# A nanobody against a TonB C-terminal domain from Lysobacter bugurensis

The target, a TonB C-terminal domain-containing protein: MRHAPAFLLLIAALAPGLSVRAQESEYPQHMREVLEEHMRNAERHQGHPGKFAMYRRYVELDFGEGAFAREWTRRHGKRIAAPRPPLRAAGDGDPVSVNQPAPAYPPALARSGAGGTVVLVLSVDAEGAVTQVDVETSSGHAGLDAIAQATAYWWQFRPAYEHGNAVRSRVRVPVDFVPPR

The starting nanobody: QVQLVESGGGLVQAGGSLRLSCAASGRTYIIRGYGWFRQAPGKEREIVGAITLNDDKTYYADSVRGRVTISRDYAQNTVYLQMNSLKPEDTAVYYCAASLSMRVGPPLREERYDYWGQGTQVTVSS

The site centres on the target's strand from Arg172 to Val178, with Thr117, Trp155 and the loop from Gln100 to Tyr105 nearby. The nanobody's CDR3 lies along that strand, pairing backbone to backbone through its Met102 and Val104, while its Arg103 and Arg112 form salt bridges with the target's Asp176. From CDR1, Tyr29 and Arg32 reach the target's Asp94 and Val173, respectively.

All structures and binding outcomes here are computed, not measured. Residues are numbered sequentially along each chain, without an antibody scheme, and every swap is in the nanobody.

## 1. M102L

Met102 in CDR3 rests against the target's Gln100, Ala102, Trp155 and Val175, and its backbone hydrogen-bonds to Pro174 and Asp176. The M102L variant is predicted to bind tighter than the starting design and is carried forward.

Leucine keeps these contacts except Gln100, which now hydrogen-bonds to the nanobody's Arg32. A branched, less flexible side chain may settle into this largely hydrophobic pocket more cheaply.

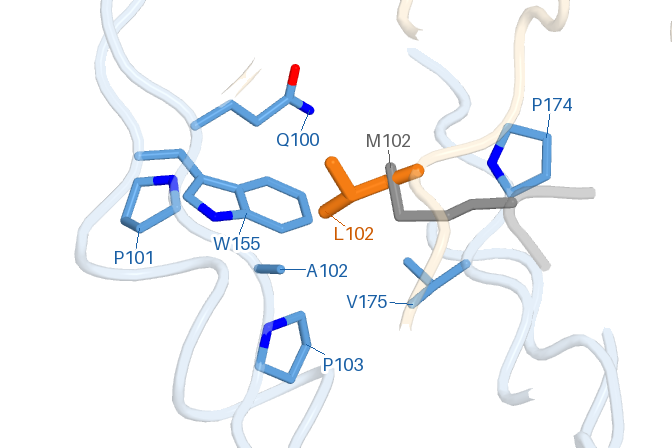
M102L, with the old side chain in gray, the new one in orange and target residues, including Ala102, Trp155 and Val175, in blue. Only one of the repeated predictions is pictured each time, with dashes for its possible hydrogen bonds; a bond that most other predictions lack is treated as absent in the text.

## 2. R32N

Arg32 in CDR1 hydrogen-bonds to the target's Gln100 and leans on Val173. In the prediction, R32N falls far short of the best design so far.

No reliable complex emerges. Asparagine is probably too short to reach both partners, and it also gives up the charge.

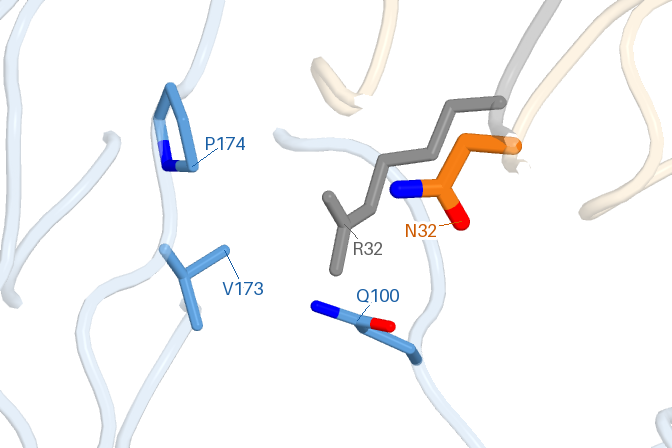
R32N beside the target's Gln100, Val173 and Pro174.

## 3. S101F

Ser101 in CDR3 touches the target's Pro174. There is reason to expect that S101F makes binding weaker, so serine stays.

The ring keeps Pro174 and reaches the target's Thr117 and Asp176. The contacts alone do not explain why this added packing fails to help.

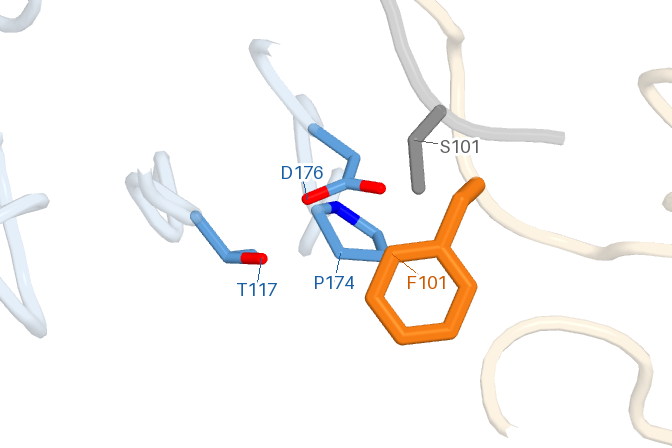
S101F with the target's Thr117, Pro174 and Asp176.

## 4. P106V

Pro106 in CDR3 only grazes the target's Val178. Against the best design so far, P106V is predicted to bind far more weakly.

The model cannot place the variant with confidence. With so little contact to lose, the likely cause is conformational: proline restricts the backbone and may hold the loop in shape.

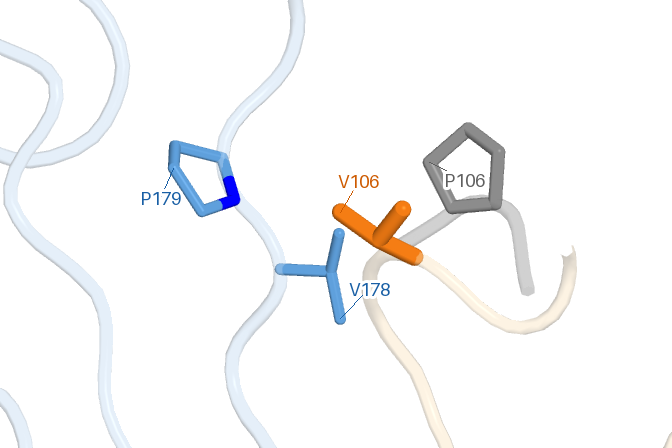
P106V laid onto the earlier design's pose, near the target's Val178 and Pro179.

## 5. S101G

S101G removes the serine side chain that sits against the target's Pro174. Its modelled binding is far below that of the best design so far.

Its position on the target is uncertain. Glycine probably both gives up the contact and loosens the backbone just before the paired stretch of CDR3.

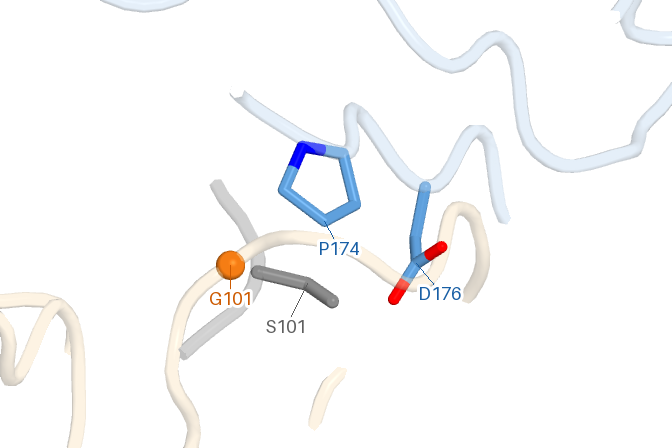
S101G laid onto the earlier design's pose, beside the target's Pro174 and Asp176.

## 6. R103T

Arg103 in CDR3 lies against the target's Asp176 and Val178, forming a salt bridge with the aspartate. R103T is expected to make binding much stronger, and it joins M102L in the best design so far.

The pose shifts, and threonine merely brushes those residues, so direct contacts do not account for the gain. Beta-branched threonine favors an extended backbone, which may suit a position between the strand-pairing Leu102 and Val104. The bridge may also be dispensable because the nanobody's Arg112 already engages Asp176.

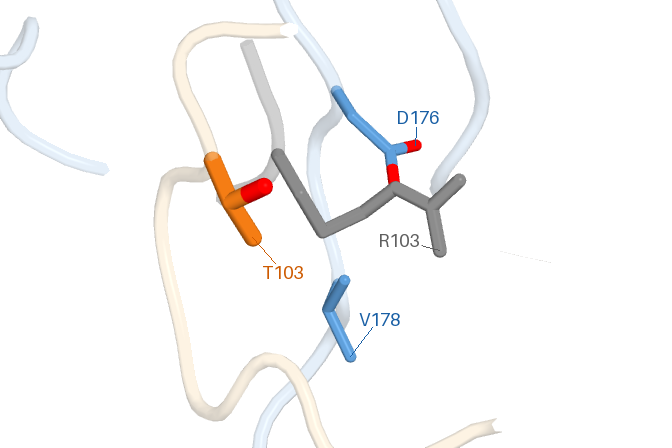
R103T next to the target's Asp176 and Val178.

## 7. R112V

Arg112, further along CDR3, contacts the target's Asp176 and makes a salt bridge with it. The R112V variant is predicted to bind more weakly than the best design so far.

Valine hardly reaches the aspartate, and the pose moves. The nanobody's Ser101 picks up a hydrogen bond to Asp176, but this apparently cannot replace a charged partner.

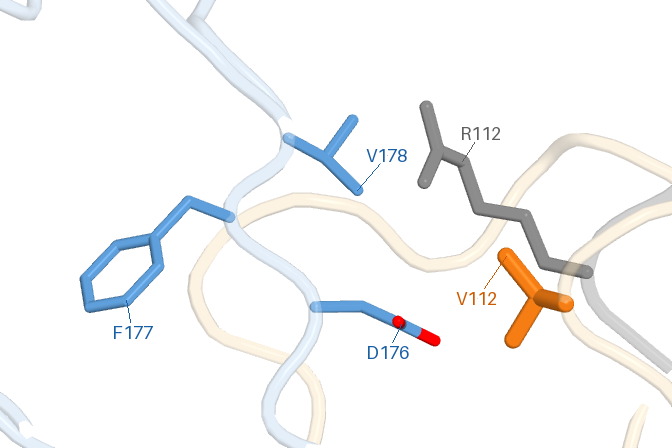
R112V near the target's Asp176, Phe177 and Val178.

## 8. L102F

In the current pose, Leu102 sits against the target's Gln100, Ala102 and Trp155. L102F underperforms the best design so far in the prediction.

Phenylalanine keeps the backbone pairing and adds the target's Pro103 and Val175, but the pose changes. The nanobody's Pro106 settles onto the target's Val178, while its Val104 loses the target's Tyr105. The ring may be too bulky to fit without unseating its neighbor.

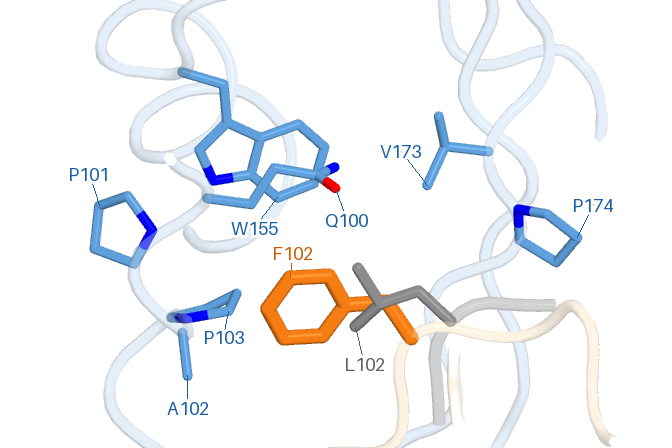
L102F among the target's Gln100, Ala102, Pro103 and Trp155.

## 9. L102K

L102K puts lysine in place of the same leucine, by the target's Gln100, Ala102 and Trp155. There is reason to expect much weaker binding.

The prediction finds no convincing arrangement. Methionine, leucine and phenylalanine all dock here, so the likely problem is burying a charge in a largely nonpolar pocket.

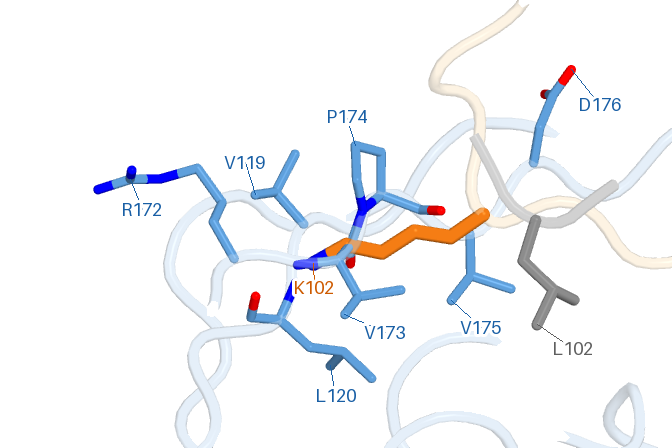
L102K laid onto the earlier design's pose, with the target's strand from Arg172 to Asp176.

## 10. S101F

Ser101 still touches the target's Pro174, and S101F is now made with Thr103 present. This variant is predicted to bind tighter than the best design so far and takes its place.

The ring again covers the target's Thr117, Pro174 and Asp176. The pose shifts, and the nanobody's Leu102 regains the target's Val175. Only position 103 distinguishes this from design 3, so the value of the ring seems to depend on that neighbor. Perhaps arginine crowds it near Asp176, whereas threonine leaves room.

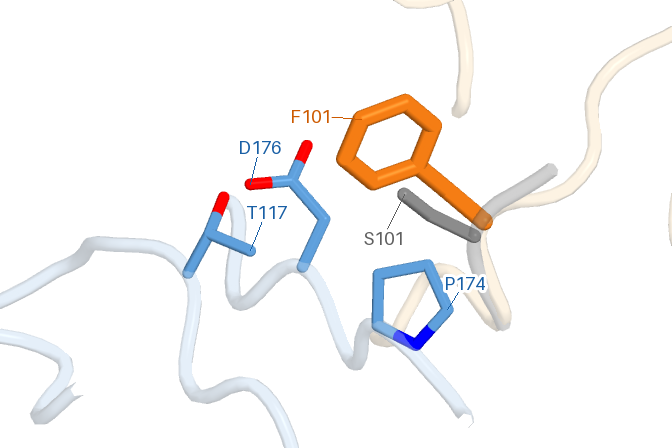
S101F in the Thr103 background, with the target's Thr117, Pro174 and Asp176.

## 11. F101N

F101N replaces the ring lying across the target's Thr117, Pro174 and Asp176 with a small amide. Its computed binding falls far below the best design so far.

No dependable pose is found. Lost packing is probably only part of the reason, since the smaller serine docks. Asparagine, like glycine, may also be a poor fit for an extended backbone here.

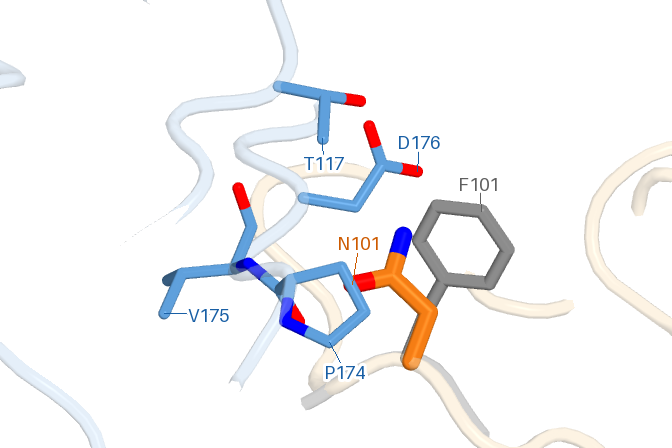
F101N laid onto the earlier design's pose, near the target's Thr117, Pro174 and Asp176.

## 12. V104N

Val104 in CDR3 nestles against the target's Pro103, Tyr105 and Phe177, and its backbone pairs with Asp176 and Val178. V104N is expected to weaken binding greatly.

The model does not settle on a binding mode. An amide among these nonpolar rings would likely lose its water without finding good replacement partners.

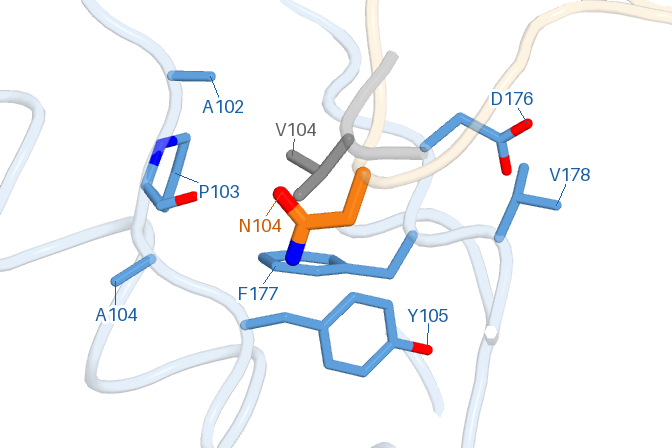
V104N laid onto the earlier design's pose, among the target's Pro103, Tyr105 and Phe177.

## 13. L100P

The nanobody's Leu100, early in CDR3, makes only glancing contact with the target's Pro174. L100P is predicted to bind tighter and becomes the best design so far.

Proline is just as peripheral, and the nanobody's Leu102 even loses the target's Val175, so contacts offer no explanation. Proline may stiffen the approach to the paired strand.

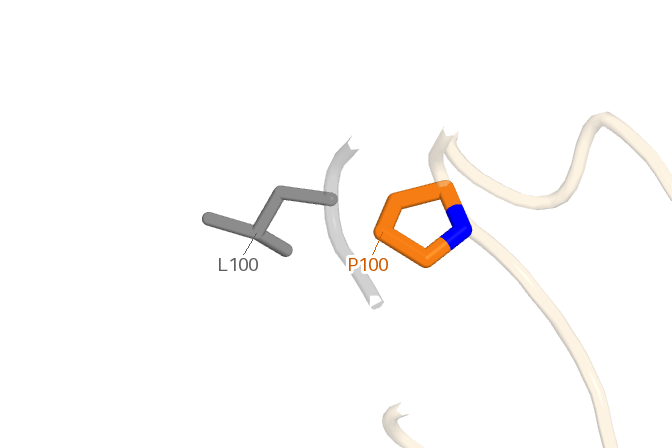
L100P, with no target residue close enough to be drawn.

## 14. R112Y

R112Y exchanges the arginine bridging to the target's Asp176 for a neutral aromatic. In the model it greatly underperforms the best design so far.

Tyrosine hydrogen-bonds to Asp176 and lies against it and Val178, but the salt bridge is gone and the pose shifts. The nanobody's Leu102 trades the target's Gln100 and Ala102 for Val175. As with valine, the missing charge is a likely cause, here perhaps compounded by bulk.

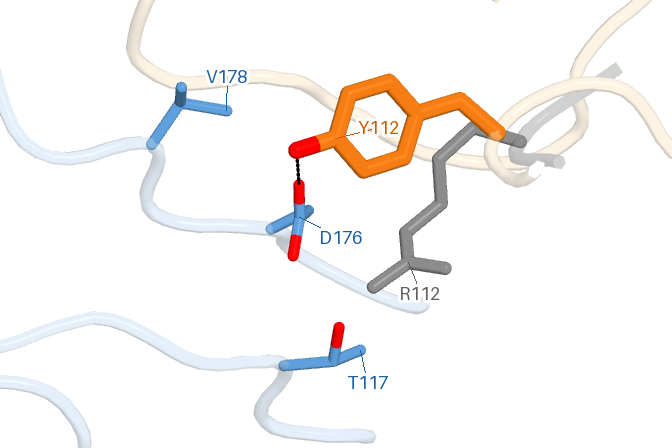
R112Y with the target's Thr117, Asp176 and Val178.

## 15. V104G

V104G strips away the side chain held by the target's Pro103, Tyr105 and Phe177. There is reason to expect far weaker binding.

The variant has no trustworthy pose. Glycine would leave the pocket empty and loosen the paired backbone. Together with asparagine, it suggests a need for a nonpolar, strand-favoring residue.

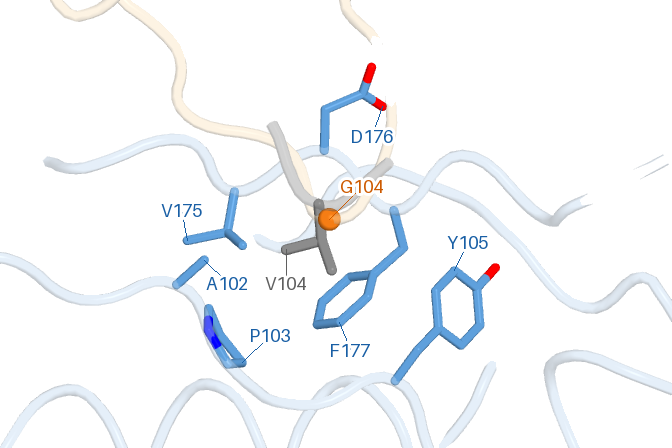
V104G laid onto the earlier design's pose, near the target's Pro103, Tyr105 and Phe177.

## 16. F101Y

F101Y adds a hydroxyl to the ring resting on the target's Thr117, Pro174 and Asp176. The variant and the best design so far are predicted to bind about equally, and phenylalanine stays.

Tyrosine touches the same residues and gains no hydrogen bond to the target. The ring appears to do the work.

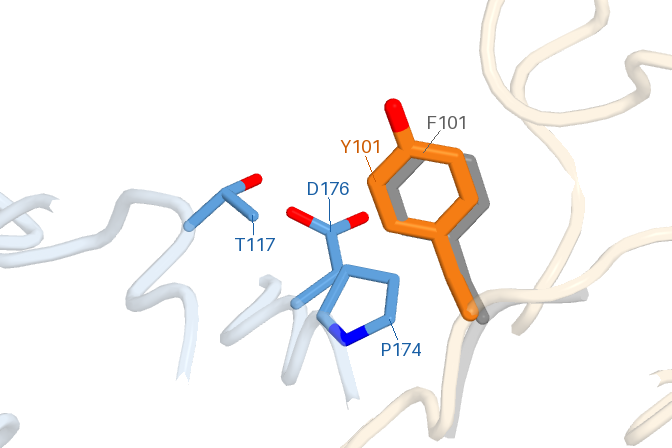
F101Y against the target's Thr117, Pro174 and Asp176.

## 17. R112K

R112K replaces the arginine paired with the target's Asp176 by lysine. Its modelled binding parallels the best design so far, and arginine is retained.

Lysine preserves the salt bridge and adds a hydrogen bond to the target's Thr117, without evident benefit. Set beside valine and tyrosine, it suggests that positive charge is what counts here.

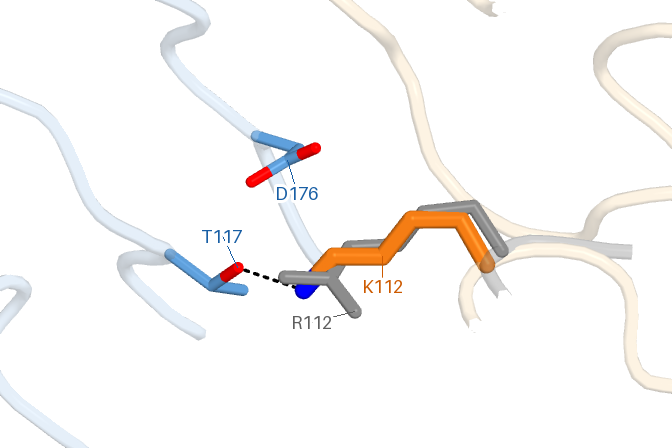
R112K beside the target's Thr117 and Asp176.

## The final design

The best design overall is design 13, carrying L100P/S101F/M102L/R103T: QVQLVESGGGLVQAGGSLRLSCAASGRTYIIRGYGWFRQAPGKEREIVGAITLNDDKTYYADSVRGRVTISRDYAQNTVYLQMNSLKPEDTAVYYCAASPFLTVGPPLREERYDYWGQGTQVTVSS

It is predicted to bind far better than the starting nanobody, with a confidently modelled interface. In this complex, the nanobody's Arg109 joins Arg112 in bridging to the target's Asp176. Its Tyr29 meets the target's Asp94 and Val96, and its framework Tyr74 rests on the target's Gly47 and His48.

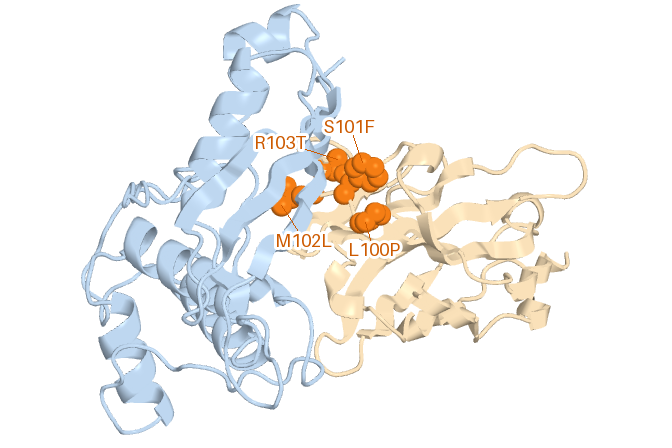
The whole final complex, with the target pale blue, the nanobody pale orange and side chains that differ from the start as orange spheres.

## What this target wants

The predictions favor a CDR3 that pairs with the target's strand from Pro174 to Val178 and anchors nonpolar side chains beside it. Binder position 102 does best with leucine against the target's Ala102 and Trp155, and position 104 with valine against the target's Pro103, Tyr105 and Phe177. Position 101 benefits from phenylalanine or tyrosine over the target's Pro174, with threonine rather than arginine at 103.

They also favor arginine or lysine at binder position 112 for the target's Asp176, arginine at 32 by the target's Val173, and prolines at 100 and 106, probably for loop shape.

The swaps they disfavor are glycine or asparagine at 101 and 104, lysine or a bulky ring at 102, and neutral residues at 112. Extra contacts alone are a poor guide, since several variants add them and are still predicted to bind more weakly.